User: What is the target?

Advisor: It is a Knr4/Smi1-like domain-containing protein, or possibly one domain of it. The structures and binding outcomes here are all computational predictions from modelled interfaces, not measurements.

User: The binder is a 76-residue minibinder, and these are the sequences.

Target: MKKILKKISETAIKQGEFSFTPEQSEAKWLGNQPATLAEIEEAEARLGLTLPDDYKDFLLITNGFTTPNEHVDPSFSRINDVAFLKDVDPQLIEIWTENIELLDVAVKLARSIIVGGRDEEQYFLLIPPVIENADWEYWKFASWIPGEDPYEGLENYFINVLDFLKSA

Starting design: NRKERRKQLKKRIKGLRDEKERIKRLAYKIFRKLNKNSTSEGRKERPKEIYKELIKLIYRFYKELFIEVLKSFSNN

What is the site like?

Advisor: It combines several target loops with nearby helices, mixing hydrophobic residues such as Phe18, Trp96, Trp144 and Phe164 with acidic ones such as Glu17, Glu101 and Glu121.

User: The first mutant changes the binder with Lys20Trp in helix 1 and Tyr59Lys in helix 2. What happens?

Advisor: The starting design has no reliable pose, so neither old residue has known contacts. The mutant scores far above it and becomes the best design so far. Trp20 rests against the target's Val72, Trp144 and Ile145, while Lys59 lies along Trp144 and forms a salt bridge with Glu121. A large ring on a hydrophobic patch and a positive charge beside an acid both make sense, but their shares cannot be separated.

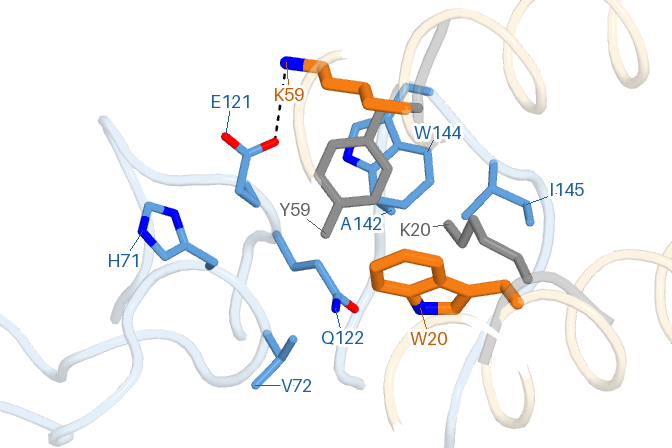
Lys20Trp and Tyr59Lys near Val72, Glu121, Trp144 and Ile145, with old side chains gray, new ones orange and target residues blue. Throughout, dashed lines are the polar contacts of just the one model drawn; a bond that most other predictions lack is treated as absent in the text.

User: What about Arg17Thr in helix 1?

Advisor: Arg17 lies against the target's Gly147 and Glu148, hydrogen bonding to the Glu148 backbone. Threonine is predicted to weaken binding, so arginine stays. Thr17 still touches Gly147 and bonds to the Pro146 backbone, but loses Glu148, and the binder's Phe31 and Tyr51 lose contacts too. A long, positive side chain probably suits this acidic loop better.

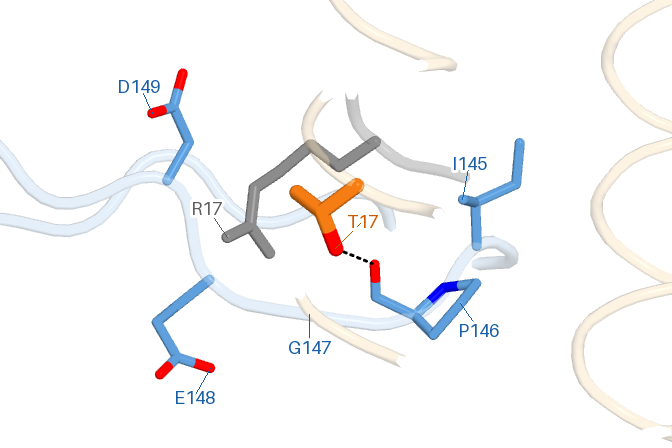
Arg17Thr beside the target's Pro146, Gly147 and Glu148.

User: How do Lys10His and Asn35Leu, both in helix 1, fare together?

Advisor: Lys10 contacts the target's Leu102 and forms a salt bridge with Asp104, while Asn35 only grazes Gly16 and Glu17. The pair is predicted to boost binding, and both mutations are carried forward. His10 hydrogen bonds to the Glu101 backbone, Leu35 packs against Glu17, and the binder's Lys59 gains a bond to the His71 backbone. Closer packing may outweigh the lost salt bridge, though neither mutation can be credited alone.

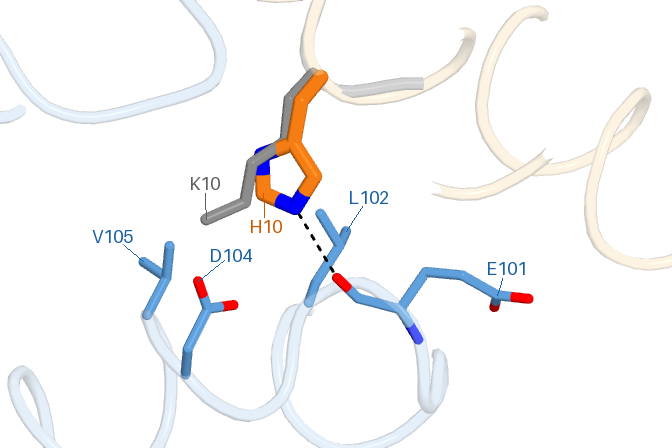
Lys10His near the target's Glu101, Leu102 and Asp104.

User: And Lys59Glu with Phe66Gln, in helix 2?

Advisor: Lys59 has that bond to the target's His71 and lies along Trp144, while Phe66 sits against Trp96 and Pro146. This mutant scores far below the best design so far and has no reliable pose. Glutamate near the target's Glu121 could be repelled, and polar glutamine could cover hydrophobic rings poorly. Either might be responsible.

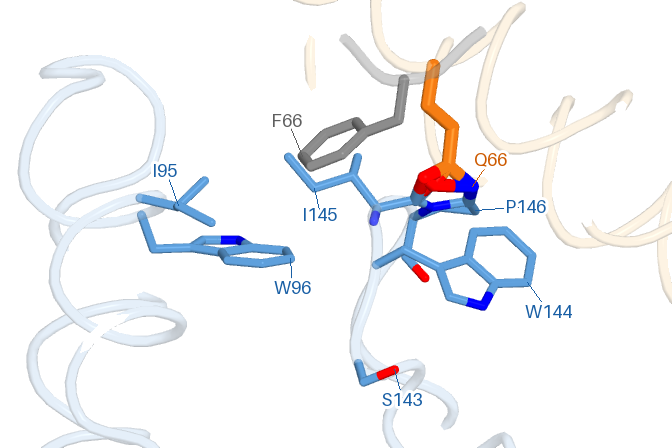
Phe66Gln near the target's Trp96 and Pro146.

User: What do Leu16Asp and Tyr28Leu do in helix 1?

Advisor: Leu16 touches the target's Pro146. Tyr28 hydrogen bonds to Glu17 and packs against it, Phe18, Phe164, Leu165 and Ala168. Predicted binding is about unchanged, and neither mutation is kept. Asp16 merely brushes Ile145, and Leu28 retains only Phe164. The contacts do not explain why so much can be lost at so little cost.

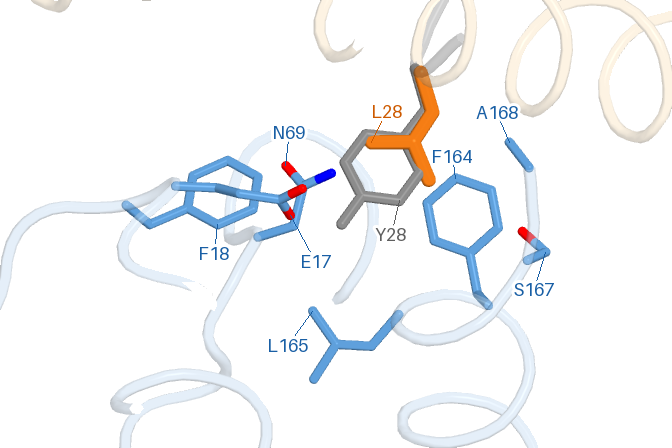
Tyr28Leu among the target's Glu17, Phe18, Phe164 and Leu165.

User: What about Tyr28Trp together with Lys59Leu?

Advisor: Tyr28 spans the target's Glu17 and Phe164 region, and Lys59 contacts His71 and Trp144. The combination is predicted to diminish binding sharply and is dropped. Trp28 keeps most of the packing and bonds to the backbones of Phe164 and Ser167. Leu59 touches only Glu121, and the binder's Trp20 loses the target's Trp144. Losing lysine is a plausible cause, since leucine cannot hydrogen bond through its side chain or complement an acid, but the bulkier Trp28 may contribute.

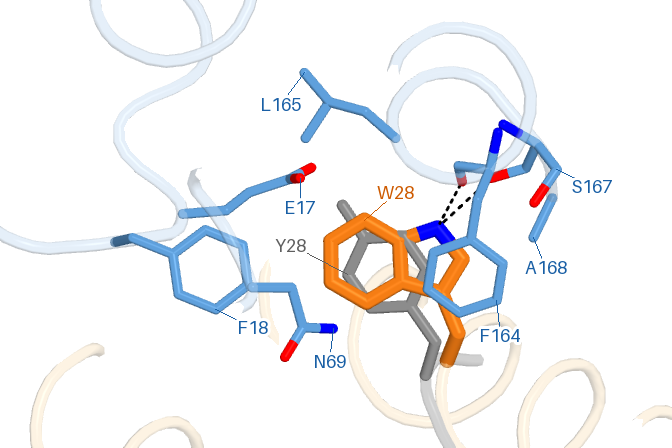
Tyr28Trp beside the target's Glu17, Phe18, Phe164 and Ser167.

User: And Tyr28Ala with Tyr62Arg?

Advisor: Tyr28 has the same broad contacts, whereas Tyr62, in helix 2, only skims the target's Trp144. The mutant scores far below the best design so far, with no dependable pose. Alanine removes most of a side chain, and arginine brings charge toward a hydrophobic patch. This pair cannot show which matters more.

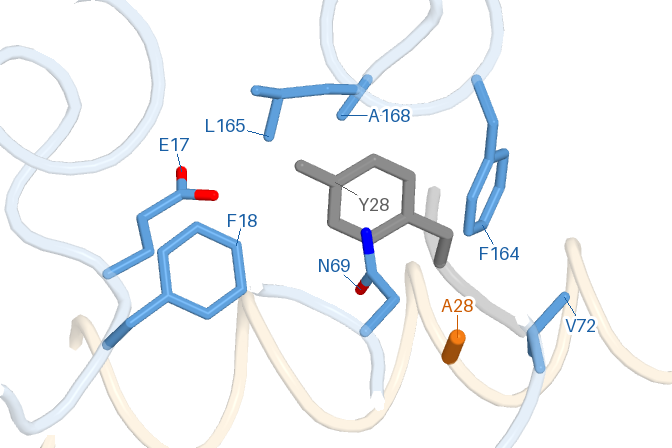
Tyr28Ala near the target's Glu17, Phe18 and Phe164.

User: Does Ser74His, at the end of helix 2, matter?

Advisor: Ser74 makes only glancing contact with the target's Asn99. The mutant scores about level with the best design so far, so serine remains. His74 finds no steady partner, suggesting that this position lies outside the working interface.

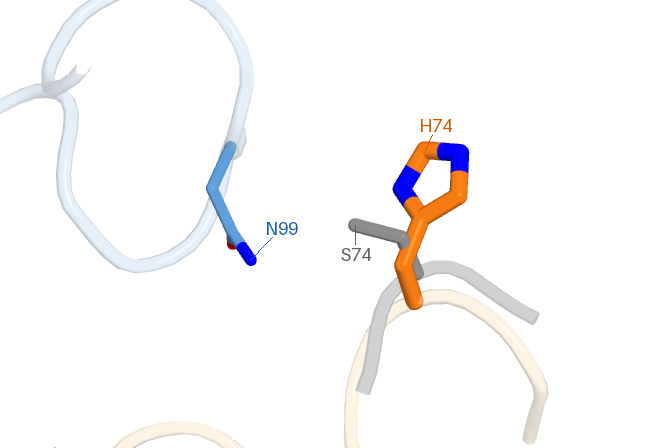
Ser74His near the target's Asn99.

User: What happens with Trp20Met and Lys59Phe?

Advisor: Trp20 covers the target's Val72, Trp144 and Ile145, and Lys59 contacts His71 and Trp144. Together these mutations are predicted to weaken binding greatly, and are not kept. Met20 reaches only Ile145, while Phe59 lies against Glu121 and Gln122. Neither touches Trp144, so uncovering that ring may explain the drop, though the blame cannot be divided.

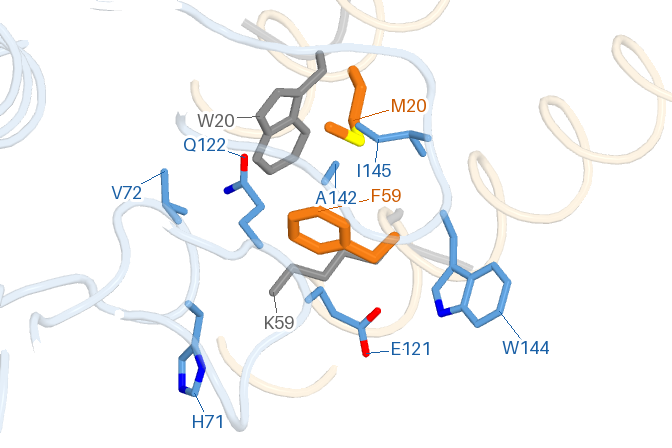
Trp20Met and Lys59Phe around the target's Val72, Glu121, Trp144 and Ile145.

User: How about Leu9Asn and Lys24Trp in helix 1?

Advisor: Leu9 rests on the target's Leu102. Lys24 touches Val72 and Phe164, close to the like-charged Lys140. The result scores far below the best design so far, which stands. Asn9 hydrogen bonds to Glu101, and Trp24 contacts Val72, Trp144 and the His71 backbone. However, the pose shifts, and the binder's Trp20 loses Val72. A second large ring may crowd that patch, or Leu9's hydrophobic contact may be missed.

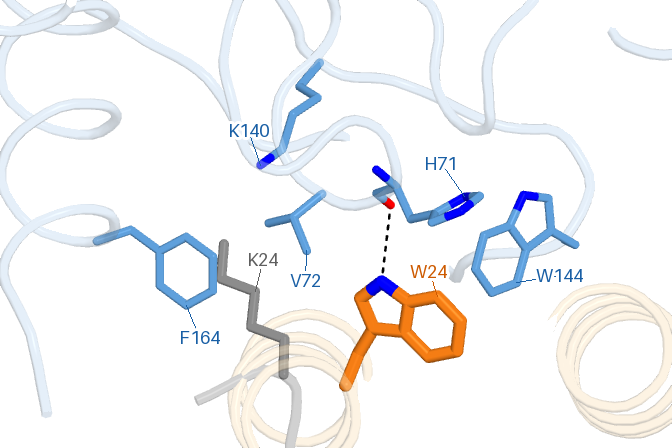
Lys24Trp among the target's His71, Val72, Lys140, Trp144 and Phe164.

User: What does Lys48Leu do in helix 2?

Advisor: Lys48 hydrogen bonds to the target's Ser19. Leucine leaves predicted binding about where it was and is not adopted. Leu48 packs against Phe18, while the binder's Lys59 and Lys63 lose hydrogen bonds. The gains and losses may roughly cancel.

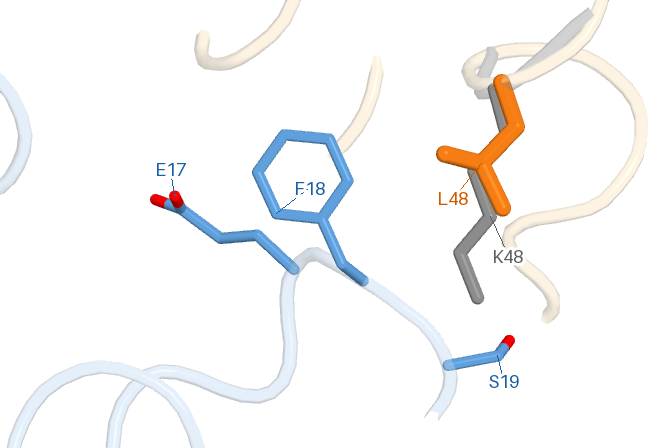
Lys48Leu near the target's Phe18 and Ser19.

User: And His10Phe?

Advisor: His10 bonds to the backbone of the target's Glu101. The two designs score about the same, so histidine stays. Phe10 packs against Leu102 instead, and the binder's Lys59 loses its bond to His71. Position 10 seems to accept either a polar or a hydrophobic ring.

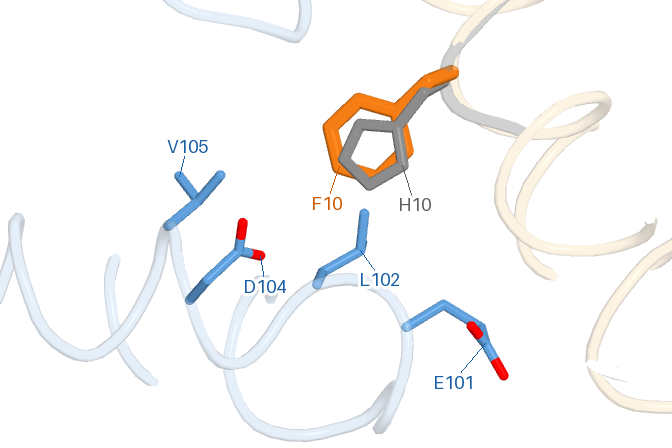
His10Phe beside the target's Glu101 and Leu102.

User: What about Arg6His in helix 1 with Tyr51Gln in helix 2?

Advisor: Arg6 touches the target's Glu101 and forms a salt bridge with Asp104. Tyr51 packs against Phe18, Asn69 and His71, and hydrogen bonds to Asn69. A large weakening of binding is predicted, and no reliable pose emerges. Histidine lacks arginine's reach and steady charge, and glutamine lacks tyrosine's ring, so either loss could be the cause.

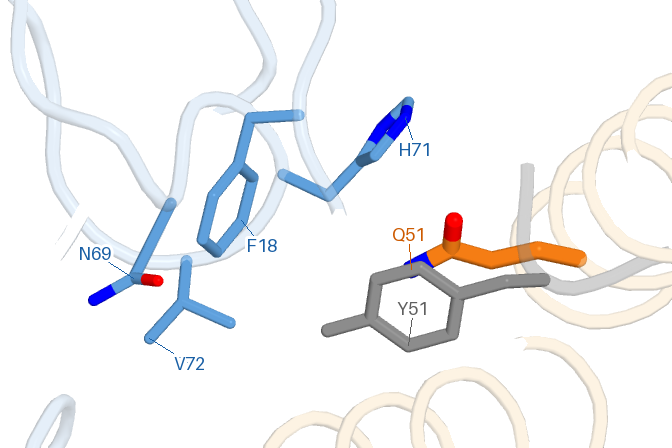
Tyr51Gln near the target's Phe18, Asn69 and His71.

User: How does Arg32Val in helix 1 fare?

Advisor: Arg32 forms a salt bridge with the target's Glu17, touches Ala168 and bonds to the Leu165 backbone. Valine makes little difference to predicted binding and is not kept. Val32 retains only Ala168, but the binder's Tyr28 picks up a bond to the Leu165 backbone. That may compensate, and the salt bridge appears dispensable.

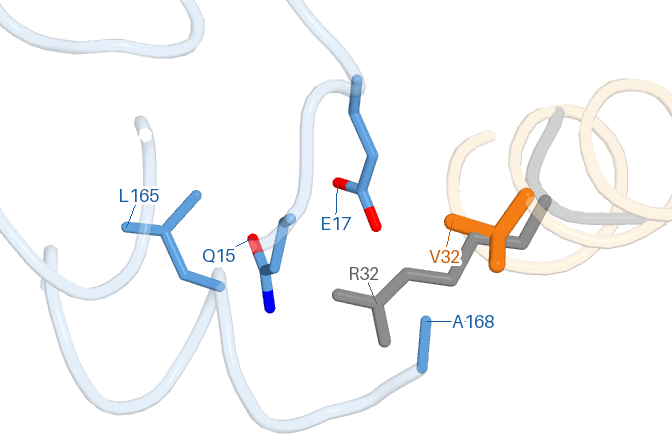
Arg32Val near the target's Glu17, Leu165 and Ala168.

User: And Ile13Phe, also in helix 1?

Advisor: Ile13 sits against the target's Trp96 and Pro146. Phenylalanine is predicted to strengthen binding, making this the best design so far. Phe13 keeps both contacts and adds Leu102, so the larger ring probably fills this hydrophobic patch more completely.

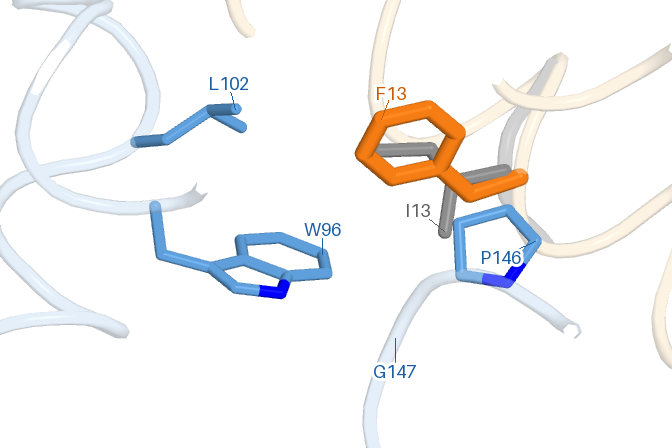
Ile13Phe among the target's Trp96, Leu102 and Pro146.

User: What does Tyr62Arg do on its own?

Advisor: In the current design, Tyr62 packs against the target's Trp144 and Ile145. The mutant scores far below that design and lacks a reliable pose, so tyrosine stays. Charge probably suits this hydrophobic surface poorly. This mutation could also account for the earlier drop with Tyr28Ala, leaving alanine's own effect unknown.

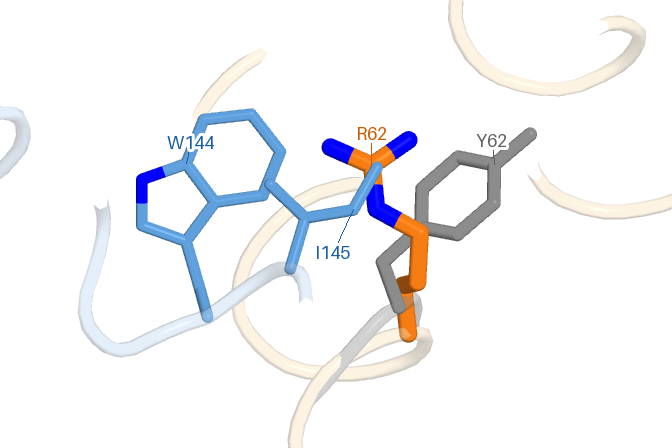
Tyr62Arg, laid onto the earlier design's pose, beside the target's Trp144 and Ile145.

User: What about Phe13Ile with Tyr51Arg?

Advisor: Phe13 contacts the target's Trp96, Leu102 and Pro146, and Tyr51 contacts Phe18, Asn69 and His71. The pair is predicted to diminish binding severely, with no dependable pose, and is dropped. Earlier designs hold a pose with Ile13, so the missing pose here points to Tyr51Arg. Arginine probably cannot reproduce the fit of the tyrosine ring.

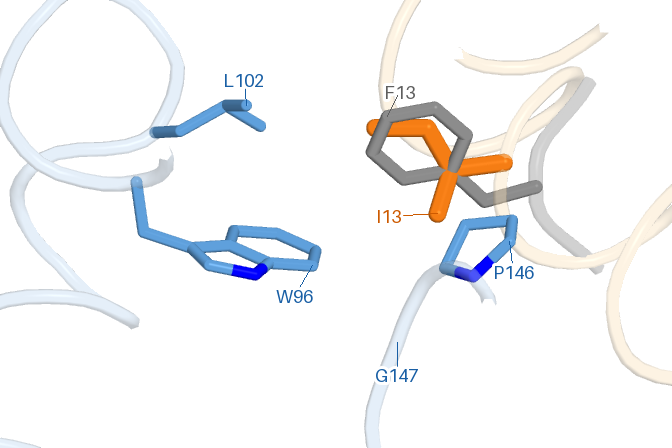
Phe13Ile near the target's Trp96, Leu102 and Pro146.

User: Which design is best overall?

Advisor: It carries Lys10His, Ile13Phe, Lys20Trp, Asn35Leu and Tyr59Lys. It scores far above the starting design and has a confidently predicted interface.

Final sequence: NRKERRKQLHKRFKGLRDEWERIKRLAYKIFRKLLKNSTSEGRKERPKEIYKELIKLIKRFYKELFIEVLKSFSNN

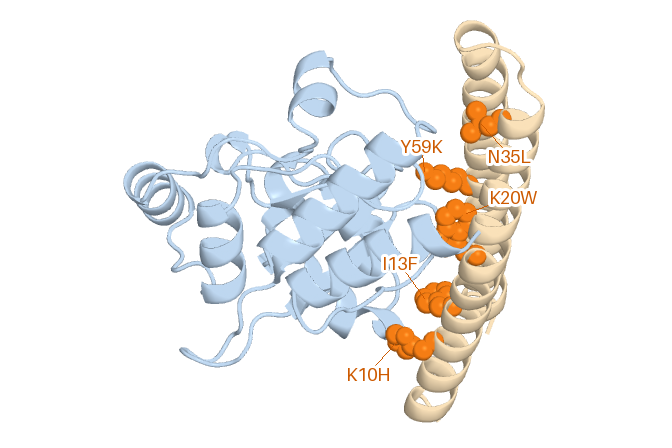
The final complex, with the target pale blue, the binder pale orange and side chains that differ from the start as orange spheres.

User: What does this target want from a binder?

Advisor: The predictions favor aromatic side chains over its hydrophobic patches: binder Phe13 against the target's Trp96, Leu102 and Pro146, Tyr62 against Trp144 and Ile145, and Tyr51 against Phe18, Asn69 and His71. They also favor the long, positive Arg17 beside Glu148. Trp20 and Lys59 around the target's Trp144 look important, and Phe66, Arg6 and Leu9 may be, though each is changed only in pairs.

Binder positions 10, 32, 48 and 74 tolerate the replacements tried, as do 16 and 28 for one pair. The predictions argue against arginine at 51 or 62 and threonine at 17 and, less certainly, against replacing Lys59, shrinking Trp20, or adding a bulky ring at 24.